# Reading a minibinder interface, substitution by substitution

The starting design is an 87-residue helical minibinder that rests its first two helices and their connecting loop against a carrier domain-containing protein from Pseudonocardiaceae.

Target: MTETGTNSGADVGETVTLIWREVLAVPVDENSDFFESGGHSVAVLQIINRIQECYGTELSVRDVFENSVLGDFIGVVRTRVNG

Starting design: SEEEIDIALKRLYPLLQLMKDDGMSRESIIKNGLKYFKYAFKASEEEVEEIEKKAEKVIKEPETPEDFIKRLMKVFKSFVKIKAENQ

In silico complex, binder last:
């Protein structure tokens, strides 16, 4: 049985990763931590604003702070986009 | 450098305040503030544990002024000062 897992969030991980790279201005991958990567209050606001512009979903700063590893945060965004 | 430390310290108060304004619990604010502190000031795990112990005492004080963030800032600032003097 073959299932294509493509959904509306197929490139959510790539998009969120690019946003983090642009805002934080450093290389990041799924194991990168927002705070370790130089994140601060302006950065978190820029990140959530750009994601909301992309997907129309609502995010708060705690979504980033409490899921501060990029891979975890991508999971949160996927849920909000798909849910 | 001293410039990097000064910038990191100036960013700490707005970060803690943003967490408070978002409605995060005092425990969450301490936890996430410690994550920031660890990386911004290159704190060892031992230093993080010491800061955490002092910050948790701030939560337990029964006559805490409404300005929890300023009291927490004093804890973080005391450790920044010690690190600078020990370098």

Binder helix 1 lays Arg11, Leu15, Leu18, Met19 and Asp22 across target His40, Ser41, Leu45, Val61 and Phe65. Binder helix 2 gathers Asn32, Lys35, Tyr36 and Tyr39 around target Phe35.

The structures here are computed, so every effect on binding is a prediction rather than a measurement. Each candidate alters the binder and is compared with the current lead, initially the starting design.

## 1. Lys35Phe

Q: What does Lys35Phe do in binder helix 2?

A: Predicted affinity decreases sharply. The lysine lies against target Phe35 and hydrogen-bonds to target Ser68, whereas the candidate cannot be placed reliably. A rigid, nonpolar ring probably suits this partly polar site poorly.

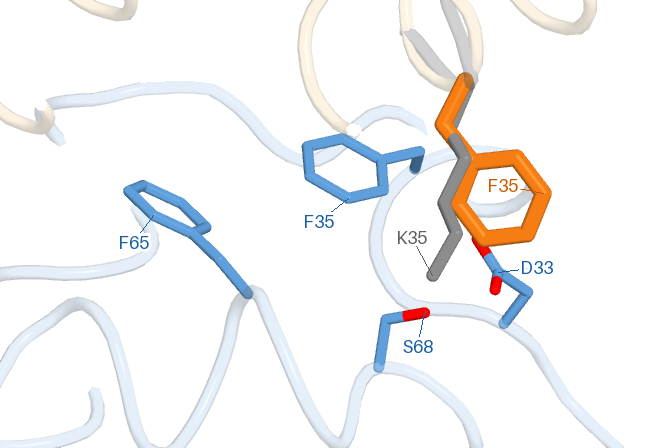
Lys35Phe laid onto the earlier pose near target Asp33, Phe35, Phe65 and Ser68, with the old side chain gray, the new one orange and target residues blue. Throughout, dashed lines are the polar contacts of just the one model drawn; the text counts only contacts that most of the models share.

## 2. Met24Ile

Q: How does the binder's loop take Met24Ile?

A: Predicted affinity decreases. Isoleucine keeps methionine's contacts with target Arg62 and Phe65 and adds Glu66, while binder Leu18 leaves target Leu45 and Val61. The branched side chain may fit less easily than flexible methionine.

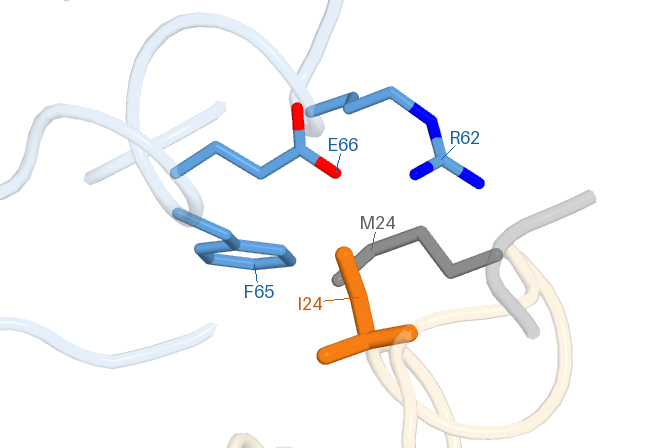
Met24Ile beside target Arg62, Phe65 and Glu66.

## 3. Met19Gln, Asp22Asn and Lys35Arg

Q: What follows from combining Met19Gln and Asp22Asn in helix 1 with Lys35Arg?

A: Predicted affinity holds about steady, and the current lead stays. Gln19 retains target Phe65 and adds Phe35, while Asn22 retains target Val61 and adds a backbone hydrogen bond with Arg62. Arg35 trades the bond to target Ser68 for a salt bridge with Asp33. Losses elsewhere, including binder Asn32's contact with target Phe65, may offset these gains.

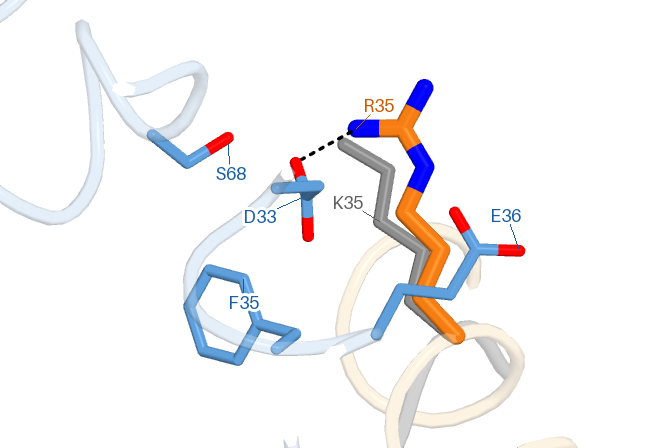
Lys35Arg near target Asp33, Phe35, Glu36 and Ser68, with the old binder laid onto the new pose.

## 4. Tyr39Leu

Q: How does Tyr39Leu fare in helix 2?

A: There is a large decrease in predicted affinity. Leucine touches target Phe35 and Glu36 just as tyrosine does, so the contacts do not explain it. A branched, greasy group may sit awkwardly beside the acidic Glu36.

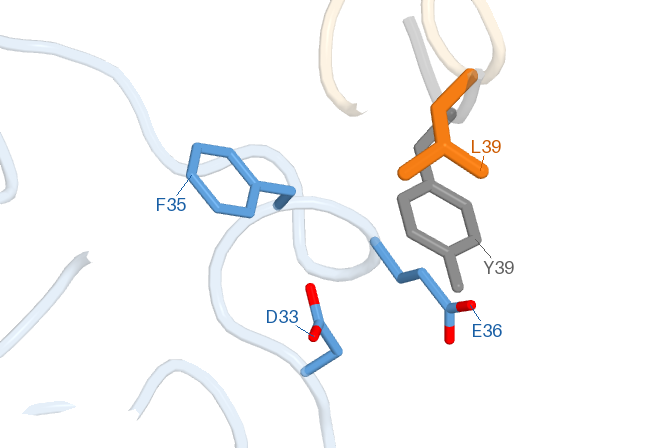
Tyr39Leu beside target Asp33, Phe35 and Glu36.

## 5. Asn32Lys

Q: What happens when Asn32Lys brings a positive charge to helix 2?

A: Predicted affinity decreases. Asparagine touches target Phe35 and Phe65; lysine keeps Phe35, gives up Phe65 and hydrogen-bonds to Ser68. Binder Asp22 also ends up near the like-charged target Glu66. The longer side chain seems to disturb the fit.

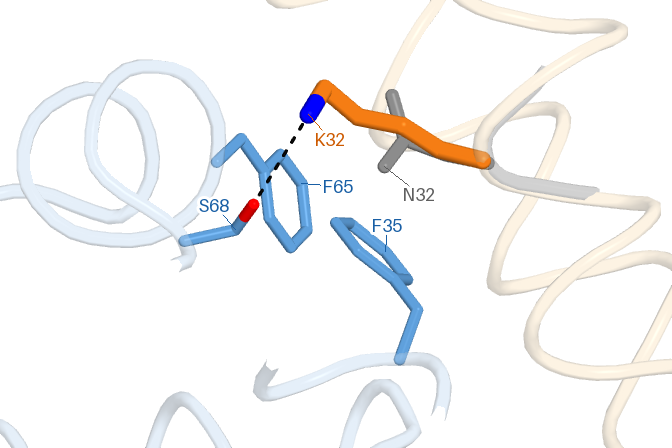
Asn32Lys near target Phe35, Phe65 and Ser68, with the old binder laid onto the new pose.

## 6. Asn32Lys, Glu49Lys and Ile69Val

Q: And if Asn32Lys comes with Glu49Lys in helix 3 and Ile69Val in helix 4?

A: Again, predicted affinity decreases. Binder Lys32 makes the same exchange of target Phe65 for Ser68, and neither added position has lasting contact with the target. The result resembles Asn32Lys alone, despite a new salt bridge from binder Lys35 to target Asp33.

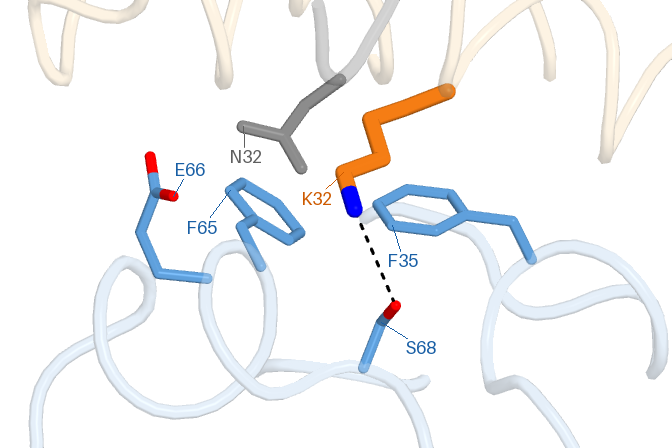
Asn32Lys among target Phe35, Phe65, Glu66 and Ser68.

## 7. Lys35Arg

Q: What does Lys35Arg do by itself?

A: It leaves predicted affinity essentially unchanged and is not adopted. Arginine preserves lysine's contacts with target Phe35 and Ser68 and adds a salt bridge to Asp33. Either long, positive side chain appears to serve here.

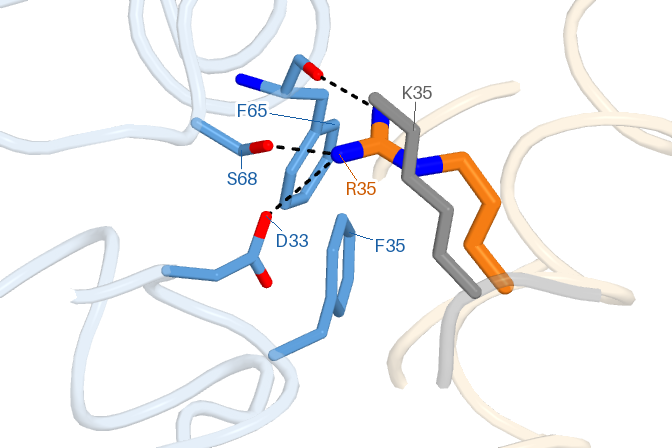
Lys35Arg among target Asp33, Phe35, Phe65 and Ser68.

## 8. Leu15Ile, Leu18Tyr and Met19Phe

Q: How does helix 1 respond to Leu15Ile, Leu18Tyr and Met19Phe?

A: Predicted affinity decreases steeply. The original residues together cover target His40, Ser41, Leu45, Val61 and Phe65, and their replacements yield no dependable binding arrangement. New rings and altered branching may crowd this surface, though no single substitution can be blamed.

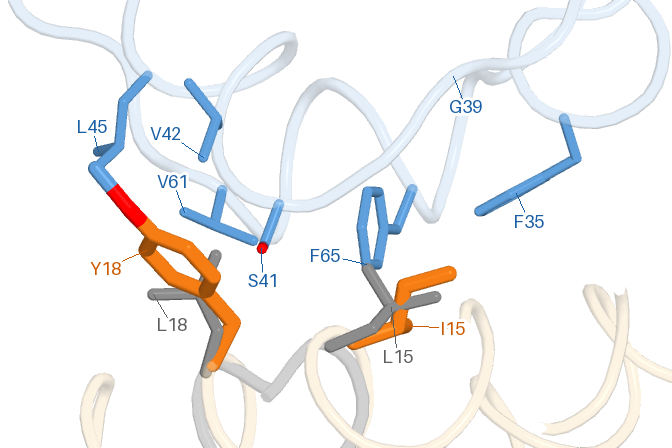
Leu18Tyr and Leu15Ile near target Phe35, Ser41, Leu45, Val61 and Phe65.

## 9. Arg11Tyr, Pro14Val and Tyr39His

Q: What comes of Arg11Tyr and Pro14Val in helix 1, together with Tyr39His?

A: The trio brings a large decrease in predicted affinity. Tyr11 keeps target His40 and adds Val42 and a backbone hydrogen bond with Ser41. Val14 settles against target Ser41, which proline only grazes. His39 keeps tyrosine's partners and hydrogen-bonds to the backbone of target Glu36. These added contacts leave the loss unexplained.

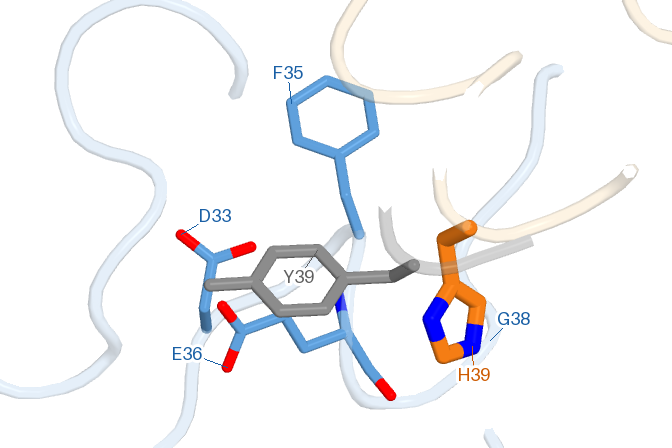
Tyr39His beside target Asp33, Phe35, Glu36 and Gly38.

## 10. Tyr39Gly

Q: What if Tyr39Gly removes that side chain altogether?

A: Predicted affinity increases, making this the current lead. Glycine gives up target Phe35 and only brushes Glu36. Helix 1 shifts too: binder Pro14 and Leu15 gain backbone hydrogen bonds with target Ser41, and Leu15 reaches target Phe35, while binder Leu18 leaves target Leu45 and Val61.

Removing the ring may let the binder settle more comfortably. Size alone is not the explanation, since leucine fares much worse than the larger tyrosine.

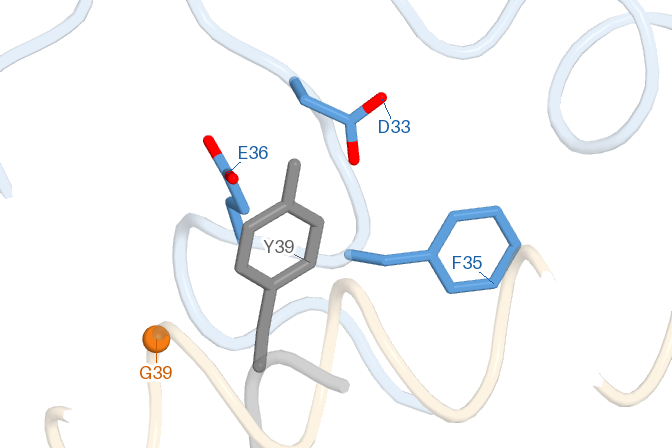
Tyr39Gly near target Asp33, Phe35 and Glu36.

## 11. Asp22Ala, Ser28Lys and Val58Leu

Q: With Gly39 in place, what do Asp22Ala, Ser28Lys in helix 2 and Val58Leu in helix 3 do?

A: Predicted affinity increases, and all three carry forward into the current lead. Ala22 loses aspartate's salt bridge to target Arg62 and its contact with Val61, but still touches Arg62 and keeps the backbone hydrogen bond. Binder Ser28 has no stable partner in the preceding lead, whereas Lys28 forms a salt bridge with target Glu66. Position 58 stays off the interface.

Removing an acid and adding a base plausibly suits the neighborhood of target Glu66, but the individual contributions are unresolved.

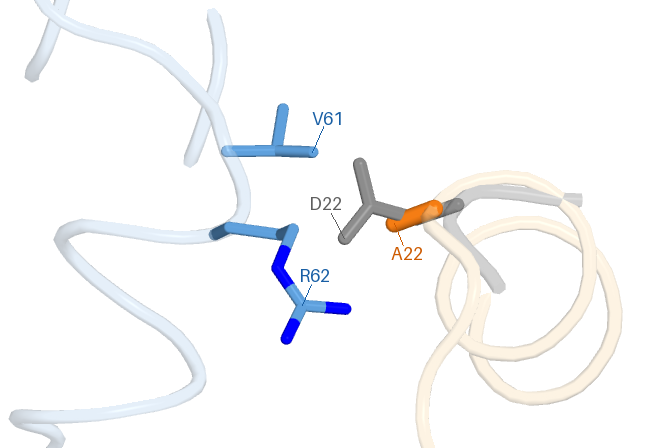
Asp22Ala beside target Val61 and Arg62.

## 12. Lys35Glu

Q: What is the effect of reversing a charge with Lys35Glu?

A: Predicted affinity decreases sharply. In the current lead, binder Lys35 forms a salt bridge with target Asp33; with glutamate, no trustworthy pose emerges. Repulsion from target Asp33 and nearby Glu36 is a likely cause, consistent with arginine being tolerated.

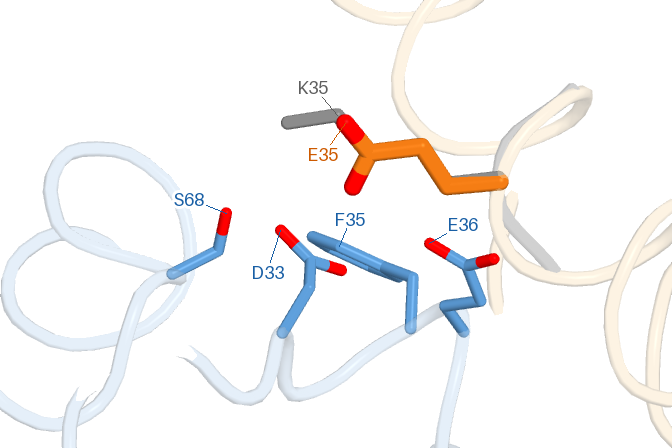
Lys35Glu laid onto the earlier pose near target Asp33, Phe35, Glu36 and Ser68.

## 13. Asn32Gln, Glu46Lys and Glu52Arg

Q: How does Asn32Gln fare alongside Glu46Lys and Glu52Arg in helix 3?

A: Little changes in predicted affinity, so the current lead stands. Like asparagine, Gln32 touches target Phe35 and hydrogen-bonds to the backbone of Phe65, and it also bonds to Ser68. The helix 3 positions make no lasting target contact before or after.

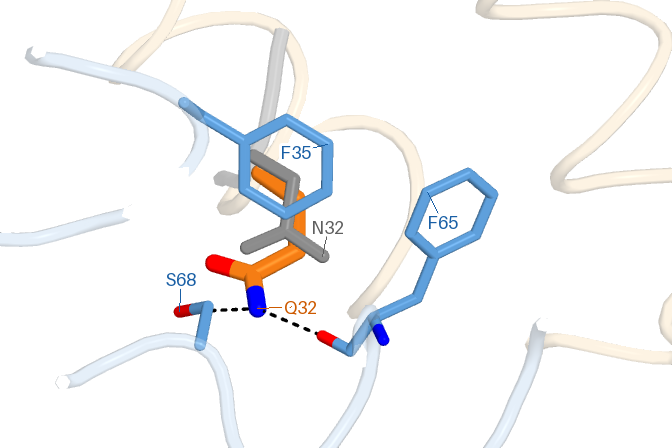
Asn32Gln beside target Phe35, Phe65 and Ser68.

## 14. Leu15Phe, Leu18Ala and Ala22Phe

Q: What happens when Leu15Phe, Leu18Ala and Ala22Phe redistribute bulk along helix 1?

A: A large decrease in predicted affinity follows, and the binder's placement becomes uncertain. In the current lead, Leu15 nestles among target Phe35, His40 and Phe65, Leu18 touches target Ser41 and Phe65, and Ala22 lies against target Arg62. The rings may crowd their sites while the new alanine leaves a gap, but these effects cannot be separated.

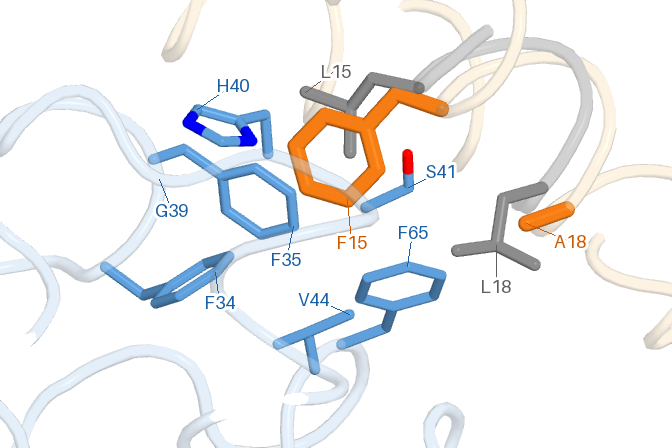
Leu15Phe and Leu18Ala near target Phe35, His40, Ser41, Val44 and Phe65.

## 15. Arg11Thr

Q: What does shortening a helix 1 side chain with Arg11Thr do?

A: Predicted affinity decreases. Both residues touch target His40, so the contacts offer no clear reason. Arginine's reach or positive charge may help, and threonine is also less favorable in a helix.

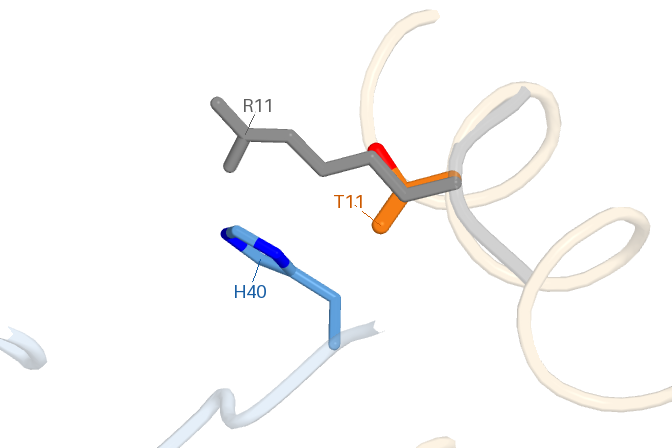
Arg11Thr beside target His40.

## 16. Arg11Asp, Lys35Met and Tyr36Phe

Q: How do Arg11Asp, Lys35Met and the helix 2 substitution Tyr36Phe act together?

A: Their combined effect is a decrease in predicted affinity. Asp11 still touches target His40. Met35 lies against target Asp33 and Glu36 but cannot form lysine's salt bridge. Binder Phe36 keeps target Phe35 and Gly38 but loses Gly39, and binder Lys28's bridge to target Glu66 disappears. Poorer charge pairing is a plausible shared cause.

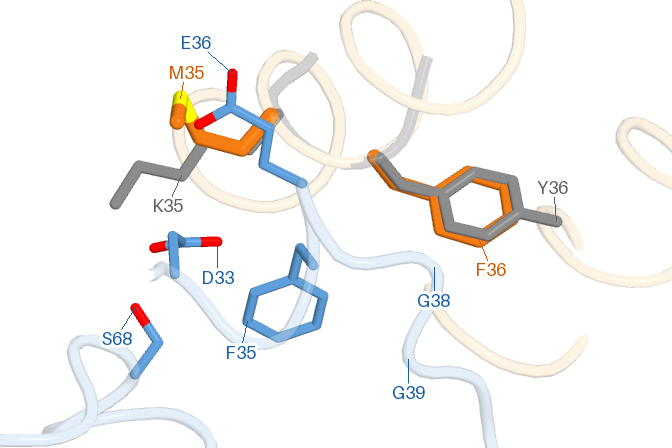
Tyr36Phe and Lys35Met near target Asp33, Phe35, Glu36, Gly38 and Gly39.

## 17. Leu18Arg, Ala22Lys and Gly23Leu

Q: What results from Leu18Arg and Ala22Lys, with Gly23Leu in the adjoining loop?

A: Predicted affinity decreases greatly, with no convincing bound arrangement. In the current lead, Leu18 rests on target Ser41 and Phe65, while Ala22 and Gly23 make backbone hydrogen bonds with target Arg62. Arginine may bury a charge, lysine may repel target Arg62, and leucine may strain the loop; any could contribute.

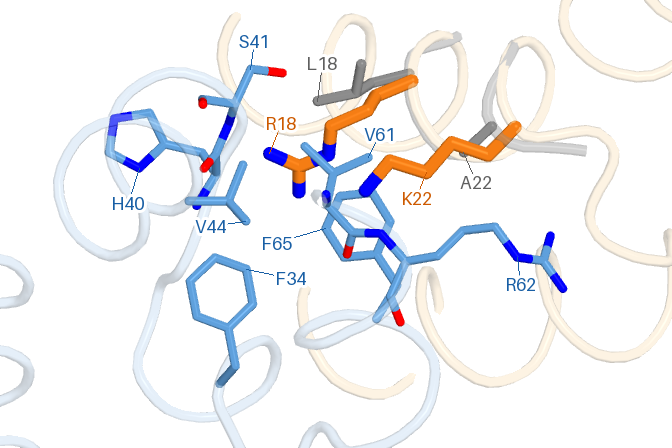
Leu18Arg and Ala22Lys laid onto the earlier pose near target Ser41, Val61, Arg62 and Phe65.

## 18. Asn32Gln

Q: What does Asn32Gln do on its own?

A: Predicted affinity decreases. Glutamine keeps asparagine's contacts with target Phe35 and Phe65 and adds a hydrogen bond to Ser68, so the contacts do not account for the loss. As with lysine, extra length may be awkward here. The helix 3 substitutions in candidate 13 may compensate, perhaps through overall charge.

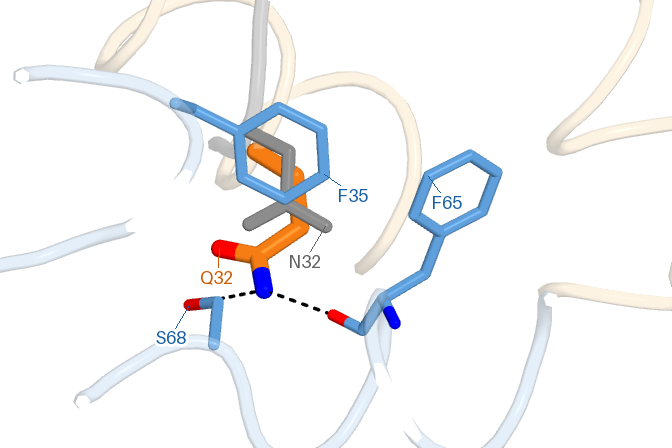
Asn32Gln near target Phe35, Phe65 and Ser68.

## What this target wants

The best design overall is candidate 11, carrying Asp22Ala, Ser28Lys, Tyr39Gly and Val58Leu. Its predicted affinity is far above that of the starting design, and its interface is modeled with confidence.

Final design: SEEEIDIALKRLYPLLQLMKDAGMSREKIIKNGLKYFKGAFKASEEEVEEIEKKAEKLIKEPETPEDFIKRLMKVFKSFVKIKAENQ

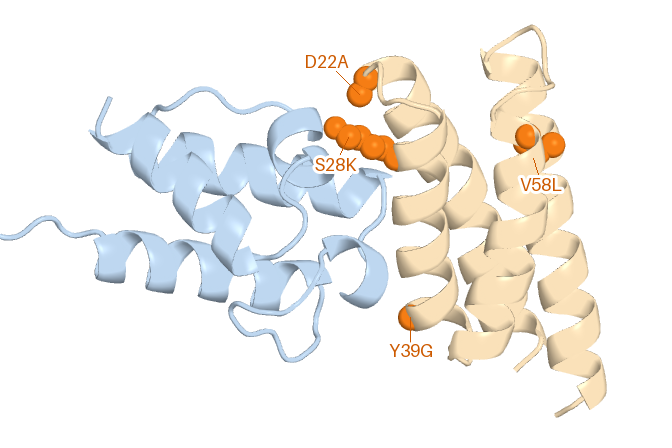
The whole final complex, with the target pale blue, the binder pale orange and the side chains that differ from the start shown as orange spheres.

The predictions favor a mostly nonpolar center over target Phe35 and Phe65, supplied by binder Leu15, Leu18, Met19, Met24 and Tyr36. Compact Asn32 suits the same patch and bonds to the backbone of target Phe65. Binder Pro14 and Leu15 make backbone hydrogen bonds with target Ser41, as Ala22 and Gly23 do with target Arg62, and arginine is preferred at binder position 11, beside target His40.

Around this center, the predictions favor positive side chains facing the target's acids: binder Lys28 with target Glu66, binder Lys35 with target Asp33, and binder Lys38 with target Glu36. Arginine is also tolerated at binder position 35, and glycine does best among the residues tried at binder position 39.

They disfavor glutamate or phenylalanine at binder position 35, leucine at 39, isoleucine at 24 and longer side chains at 32. Combinations that put rings or long charged groups into the helix 1 core also fare poorly, and an extra contact alone is no guarantee of higher predicted affinity.